Designing a minibinder against a CdiI immunity protein domain-containing protein

The target is the CdiI immunity protein domain-containing protein from Mycobacterium sp. 1245111.1.

Target sequence: MLTDTEIDRVVHRFLNSPYCSDDYAVWPFERRLEGFLKHGGLANLADNGDAFAMIGERVMTYISRQRPRGRG

Starting binder sequence: HPRTKAEIRRLLRETKALIARAPDLIQAAKDLAEQWRHDRVTHALHKALVGHFQRWHANLKVRYRRLQIELAQ

The two are predicted to dock like this:
């Protein structure tokens, strides 16, 4: 089970990775995160759907603290 | 070692709690996708999260059903 500190570290690195860039915009979330984790030596998390959900929830927390642009 | 009845009951409780959280995560992802609709990268990421949480929710329900069957054996 991941600690909050480990989740924060993973999310920060994931958000700054190429997997969160426009190059992967059409990829399903699972494929983006799986690719990131395998390259980062965390392949054991790639088989854990609950870990993916925890990471996804934390991504949303980080983004919710930012201000969107071009609001309609 | 096969799982004990106590372990199965624990997993059922944990899985049920996750099932209960999934709809809120799905809605939060939808809300963020709309908030960021003019930023292609962030919009696409949260649209992808909607699909992910929906699939996770469905998989949790399957896990719960399988654990109920295992407990009955």
């Amino acid at each position: 089970m991941l600690t909050d500190t480990e989740i924060d570290r993973v999310v920060h690195r994931f958000l700054n990775s190429p997997y969160c860039s426009d190059d992967y915009a059409v990829w399903p979330f699972e494929r983006r995160l799986e690719g990131f984790l395998k390259h980062g030596g965390l392949a054991n998390l790639a088989d854990n759907g609950d870990a993916f959900a925890m990471i996804g929830e934390r991504v949303m927390t980080y983004i919710s603290r930012q201000r969107p642009r071009g609001r309609g | 070692h096969p799982r004990t009845k106590a372990e199965i009951r624990r997993l059922l409780r944990e899985t049920k709690a996750l099932i209960a959280r999934a709809p809120d995560l799905i809605q939060a992802a939808k809300d963020l996708a709309e908030q960021w609709r003019h930023d292609r990268v962030t919009h696409a990421l949260h649209k992808a999260l909607v699909g992910h949480f929906q699939r996770w929710h469905a998989n949790l329900k399957v896990r719960y059903r399988r654990l109920q069957i295992e407990l009955a054996q």

The structures and the binding effects discussed here all come from computer prediction; none has been measured.

Problem: The template, for now, is the starting design. What is the expected affinity change for the L25K variant?

Solution: A large decrease, by prediction, so the template stays as it is. Leu25 sits on the binder's first helix, where it rests against the target's Glu57 and Met60. With lysine there, the model no longer places the binder with confidence, so the new contacts can't be read. A likely reason is that a charged side chain is a poor replacement for a greasy one beside Met60.

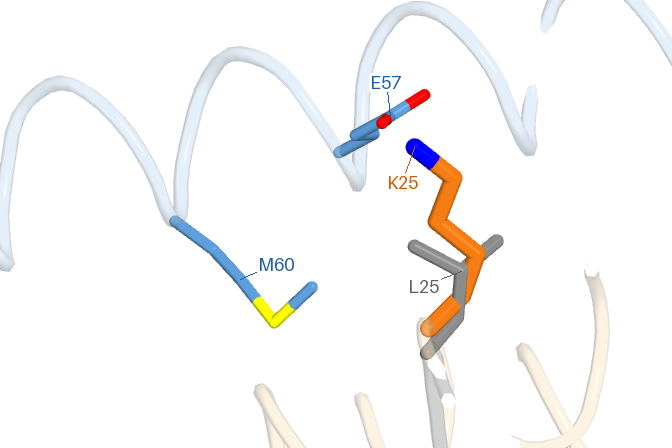
Close-up of L25K laid onto the earlier design's pose, with the old side chain in gray, the new one in orange, and the target's Glu57 and Met60 in blue. In every panel, a dashed line is a polar contact in that particular model; the text goes by what most predictions agree on, which may be fewer bonds.

Problem: I hope you don't mind my asking, but is R21E predicted to reduce how well the binder holds onto the target?

Solution: Yes, the hold is much reduced, and the template is kept. Arg21, also on helix 1, forms a salt bridge with the target's Glu57 in the template. The candidate has no trustworthy modelled pose, so what Glu21 does is unknown. The charges suggest an explanation: the change swaps an attraction for a probable repulsion, since two acidic side chains would now face each other.

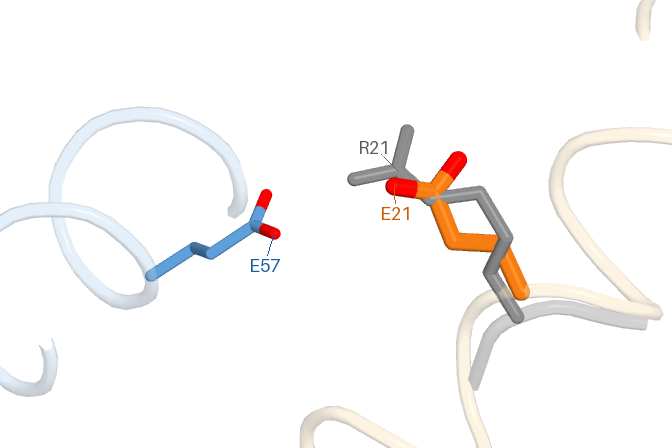
Close-up of R21E laid onto the earlier design's pose, with the target's Glu57.

Problem: Weaker or stronger, by prediction: the binder with V41A and A48R together?

Solution: Much weaker, and the template is unchanged. Both residues are on the binder's second helix. In the template Val41 touches the target's Asp22, and Ala48 lies against the target's Phe29. The model offers no reliable placement for either replacement. Arginine is far bulkier than alanine and carries a charge, so it may not fit against Phe29, but the two changes came together and the blame can't be assigned.

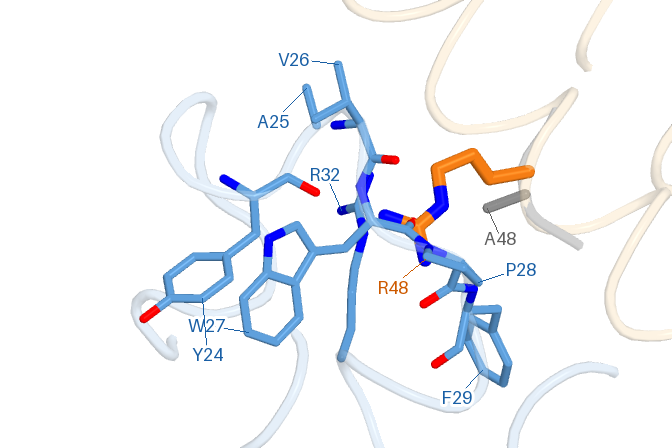
Close-up of A48R laid onto the earlier design's pose, with target residues including Ala25, Phe29 and Arg32.

Problem: What is the expected binding outcome of H52F?

Solution: Probably improved binding, so this candidate becomes the template. His52, on helix 2, touches the target's Phe29, Glu30 and Phe52 and has a hydrogen bond to Glu30. Phe52 of the binder gives up that hydrogen bond, keeps all three neighbors, and adds the target's Ala53. The gain probably reflects a larger aromatic, nonpolar surface set among the target's own phenylalanines.

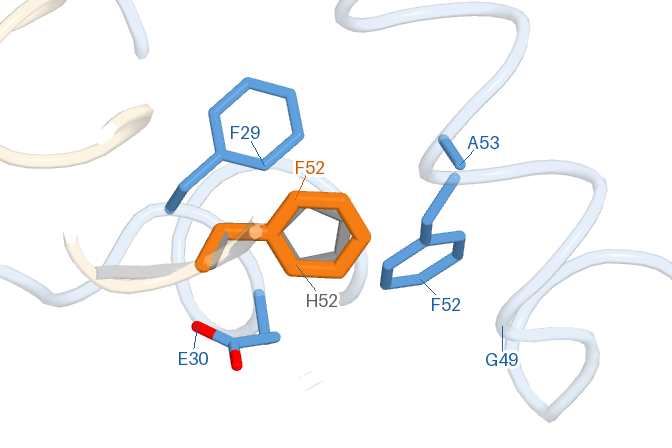
Close-up of H52F, with the target's Phe29, Glu30, Gly49, Phe52 and Ala53.

Problem: The template now carries Phe52. What is the expected affinity change for the variant with L45K and L49Y?

Solution: A large decrease, so the template stands. Leu45 and Leu49 are on helix 2, and both lean on the target's Phe29; Leu45 also reaches Cys20. The candidate's modelled pose is too uncertain to show what replaces those contacts. Putting a charge where Leu45 was buried against nonpolar neighbors is a plausible cause, though the larger, more polar tyrosine may share in it.

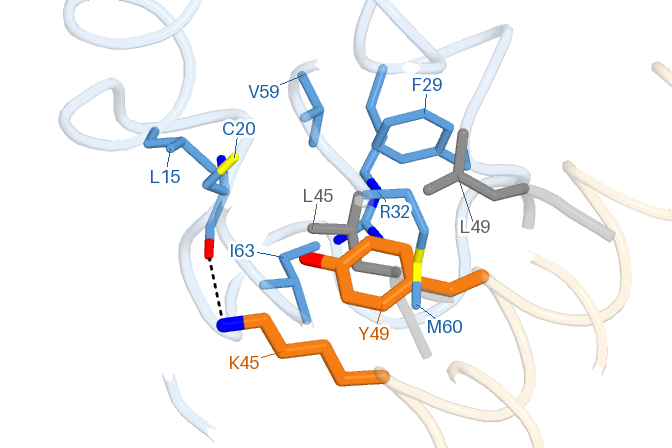
Close-up of L45K and L49Y, with target residues including Cys20, Phe29 and Met60.

Problem: Let me ask, if I may: do L45D and F52M together reduce the binder's predicted hold on the target?

Solution: Yes, by a large margin, and the template remains. This time the contacts can be read. Asp45 forms a salt bridge with the target's Arg32, but the contacts Leu45 had with Cys20 and Phe29 are gone. Met52 keeps Glu30 and Phe52 of the target while losing Phe29 and Ala53. Some contacts at the binder's Leu25 and Trp36 disappear too. It seems that one new salt bridge doesn't repay the lost nonpolar contact, but the pair can't be separated.

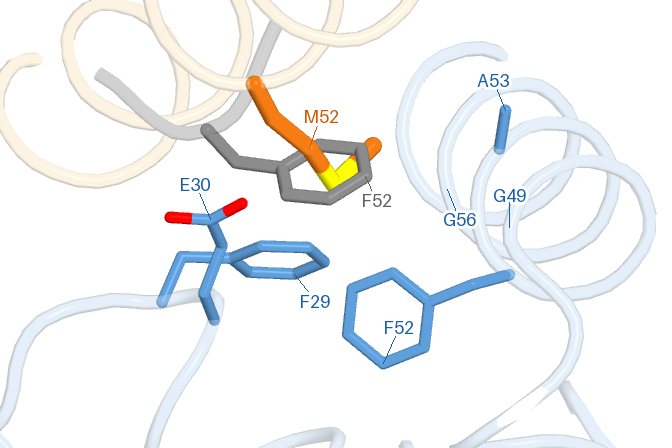
Close-up of F52M, with the target's Phe29, Glu30, Gly49, Phe52, Ala53 and Gly56.

Problem: Weaker or stronger, by prediction: the binder with L25H and L45N?

Solution: Much weaker; the template is not replaced. Leu25 on helix 1 covers the target's Glu57 and Met60, while Leu45 on helix 2 covers Cys20 and Phe29. The model can't settle on a pose for this candidate. Both changes put a polar side chain where a nonpolar one was, which probably costs contact at two places at once. How the cost divides between them is unknown.

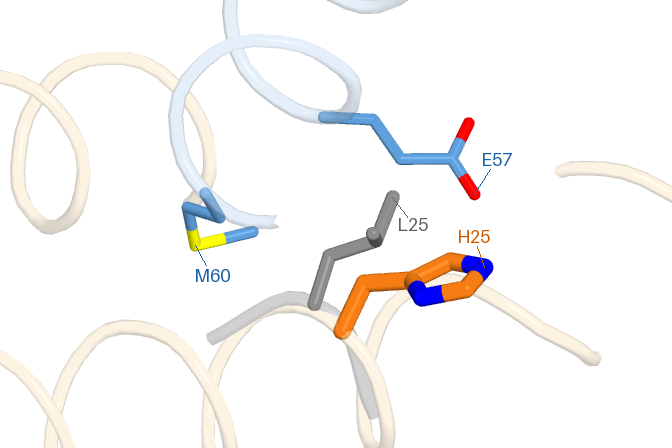
Close-up of L25H laid onto the earlier design's pose, with the target's Glu57 and Met60.

Problem: What is the expected binding outcome of W36F combined with H46F?

Solution: Probably unchanged binding, and the template is retained. Trp36, near the end of helix 1, touches the target's Ile63, Gln66, Arg67 and Pro68; the smaller Phe36 keeps only Ile63. On helix 2, His46 touches Ile63, and Phe46 adds Met60. One side chain reaches less and the other more, so the two effects may roughly cancel, though neither was tried alone.

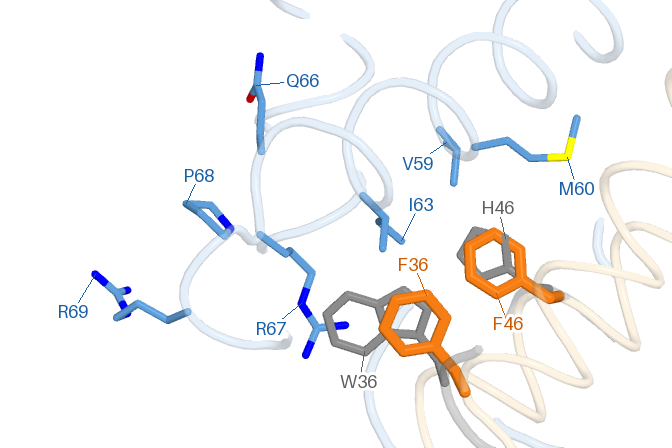
Close-up of W36F and H46F, with target residues including Met60, Ile63, Gln66, Arg67 and Pro68.

Problem: What is the expected affinity change for the A28R variant?

Solution: None to speak of, so the template stays. Ala28, on helix 1, makes a small contact with the target's Met60. Arg28 keeps it and adds a salt bridge with Glu57. At the same time the binder's Arg21 loses its own salt bridge with that same glutamate. The likely reading is an exchange: one arginine takes over the partner of another, and little is gained.

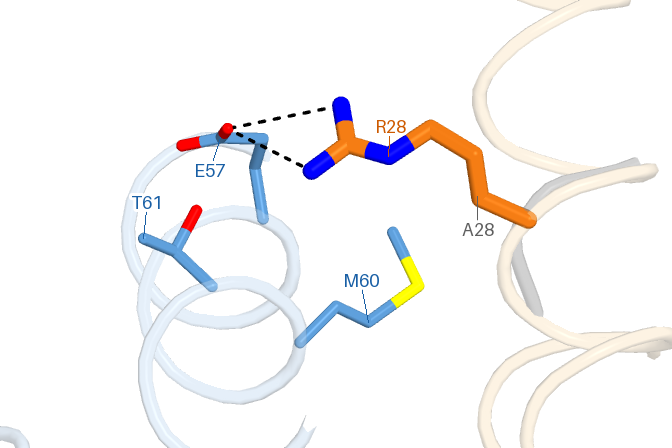
Close-up of A28R, with the target's Glu57, Met60 and Thr61.

Problem: Forgive the question, but does L18V weaken the binder's predicted grip on the target?

Solution: Yes, severely, and the template is left alone. Leu18 is on helix 1 and has only marginal contact with the target's Asp50. The variant has no dependable modelled pose. Valine is slightly smaller and just as nonpolar, so the contacts don't explain so large a loss. It is better to leave this one open than to invent a cause.

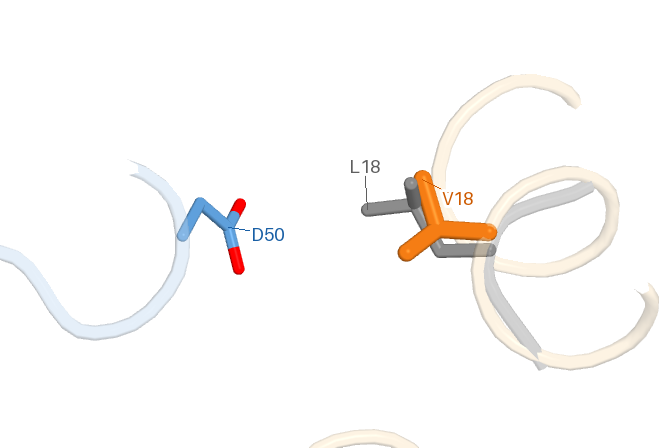
Close-up of L18V laid onto the earlier design's pose, with the target's Asp50.

Problem: Weaker or stronger, by prediction: the binder with V41A and W56R?

Solution: Stronger, and this candidate is the new template. Both changes are on helix 2. Trp56 has a hydrogen bond to the target's Asp50 and touches Ala53; Arg56 keeps Ala53 and forms a salt bridge with Asp50. Ala41 still touches Ser21, and its backbone now hydrogen-bonds to Asp22, while the binder's Arg40 loses its salt bridge with Asp22. Opposite charges at Asp50 may well help, but the gain belongs to the pair.

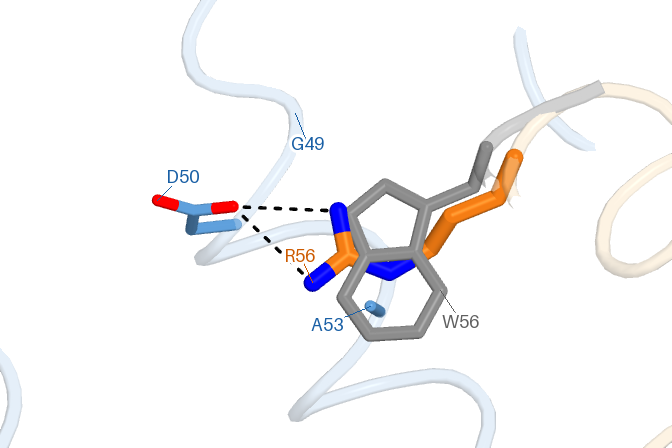
Close-up of W56R, with the target's Gly49, Asp50 and Ala53.

Problem: The template now has Ala41, Phe52 and Arg56. What is the expected binding outcome of R21Y with H46F?

Solution: Probably diminished binding, so the template holds. Tyr21 loses the salt bridge to the target's Glu57 and is left with only slight contact there. Phe46 touches Met60 as well as Ile63, as it did in the earlier candidate that carried it. Losing the positive charge beside Glu57 may be what hurts, but the binder's Leu25 and Leu32 also lose contacts, and the two changes were not separated.

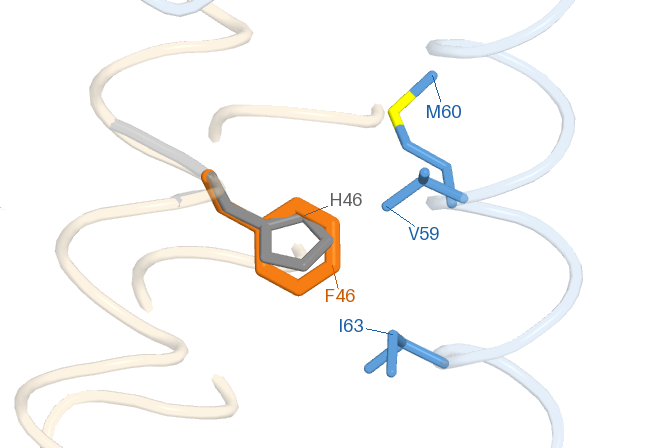
Close-up of H46F, with the target's Val59, Met60 and Ile63.

Problem: What is the expected affinity change for the variant with L45F and L49S?

Solution: A large decrease; the template is not displaced. In the current template Leu45 touches the target's Cys20, Phe29 and Arg32, and Leu49 touches Phe29. No pose of the candidate can be trusted. Phenylalanine is nonpolar but bulkier than leucine, and serine is small and polar, so a poor fit at one position and lost contact at the other are both possible.

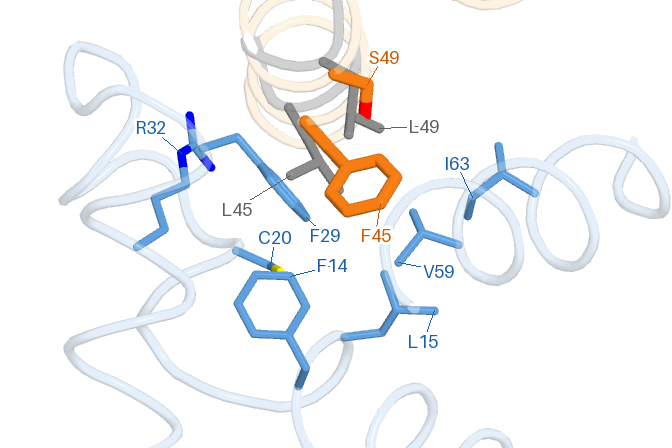
Close-up of L45F and L49S laid onto the earlier design's pose, with target residues including Cys20, Phe29 and Arg32.

Problem: May I ask whether A41I and L45I, taken together, reduce the predicted hold on the target?

Solution: Yes, greatly, and the template carries on. Ile41 loses the contact with the target's Ser21 and the backbone hydrogen bond to Asp22, leaving faint contact with Cys20 and Asp22. Ile45 keeps Cys20 but loses Phe29 and Arg32. The binder's Arg40 regains its salt bridge with Asp22, evidently without making up the difference. The bulkier side chain at 41 may be crowding the loop, but the change at 45 could matter as much.

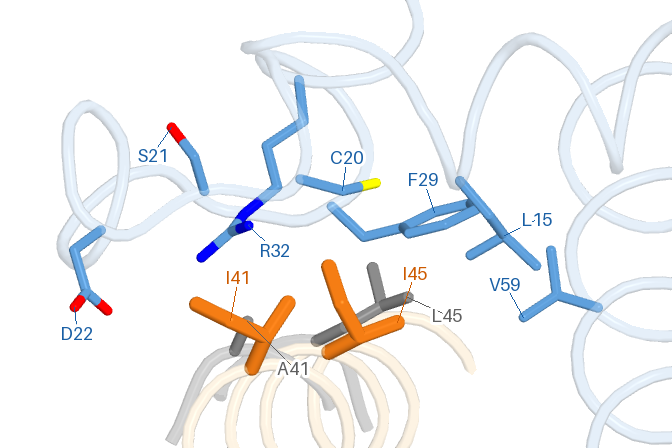
Close-up of A41I and L45I, with target residues including Cys20, Ser21, Asp22, Phe29 and Arg32.

Problem: Weaker or stronger, by prediction: the binder with L25F and Q35V?

Solution: Neither, so the template is kept. Phe25 touches the target's Glu57 and Met60 just as Leu25 does. Val35, on helix 1, gains contact with Pro68, which Gln35 only grazes. Against that, Arg21 loses its salt bridge with Glu57 and Leu32 its contact with Ile63. The nonpolar character kept at 25 probably explains why this pair is tolerated.

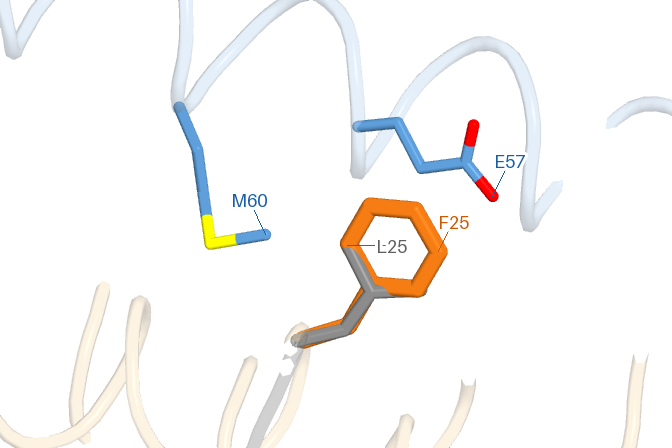
Close-up of L25F, with the target's Glu57 and Met60.

Problem: What is the expected binding outcome of F53Y?

Solution: Probably unchanged binding, and the template stays. Phe53, on helix 2, touches the target's Gly56, Glu57 and Met60. Tyr53 still touches Gly56 and Met60, adds Ala53, and its side chain hydrogen-bonds to the backbone of Ala53 and Glu57. The ring is kept, and the added polar contacts seem to bring no net benefit.

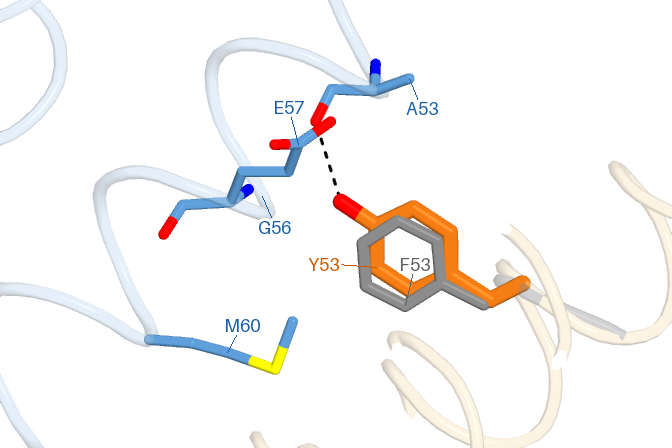
Close-up of F53Y, with the target's Ala53, Gly56, Glu57 and Met60.

The overall best is therefore the template with H52F, V41A and W56R, predicted to bind far better than the starting design.

Final binder sequence: HPRTKAEIRRLLRETKALIARAPDLIQAAKDLAEQWRHDRATHALHKALVGFFQRRHANLKVRYRRLQIELAQ

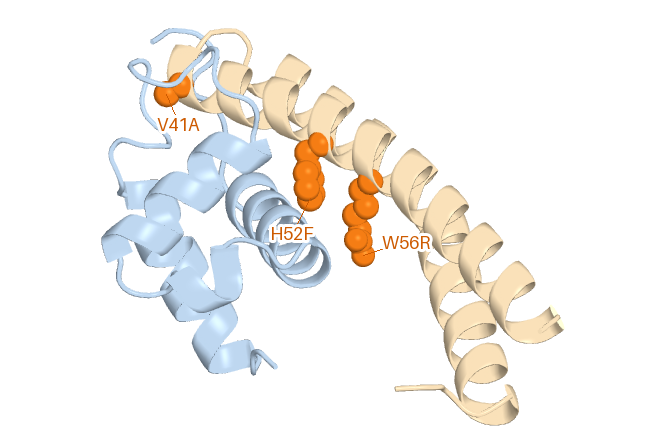
The whole final complex, with the target in pale blue, the binder in pale orange, and the side chains that differ from the start as orange spheres.

What does this target want from a binder? The predictions favor a nonpolar core with charges matched around it. At binder position 52, phenylalanine suits the target's Phe29, Phe52 and Ala53 better than histidine. At 25, a nonpolar side chain is the safe choice: leucine and phenylalanine both serve, while lysine fails alone and histidine fails in company. Leucine is the sensible choice at 45, since lysine, aspartate, asparagine, phenylalanine and isoleucine all appear in much weaker candidates, though always beside another change. Leu49 is best kept too, with the same reservation.

Around that core, the target's acidic residues favor positive partners. Arg56 faces Asp50, and Arg21 faces Glu57, where a glutamate is badly tolerated. The Arg21 salt bridge is not strictly essential, since two candidates lose it without a predicted penalty. Near Ser21 and Asp22, a small alanine at 41 works in the best design, while isoleucine there belongs to a losing pair. An arginine at 48 is a risk, again seen only in a pair. Positions 36, 46 and 53 accept other aromatic side chains in at least one candidate. Leu18 should be left alone, even though its contacts don't say why.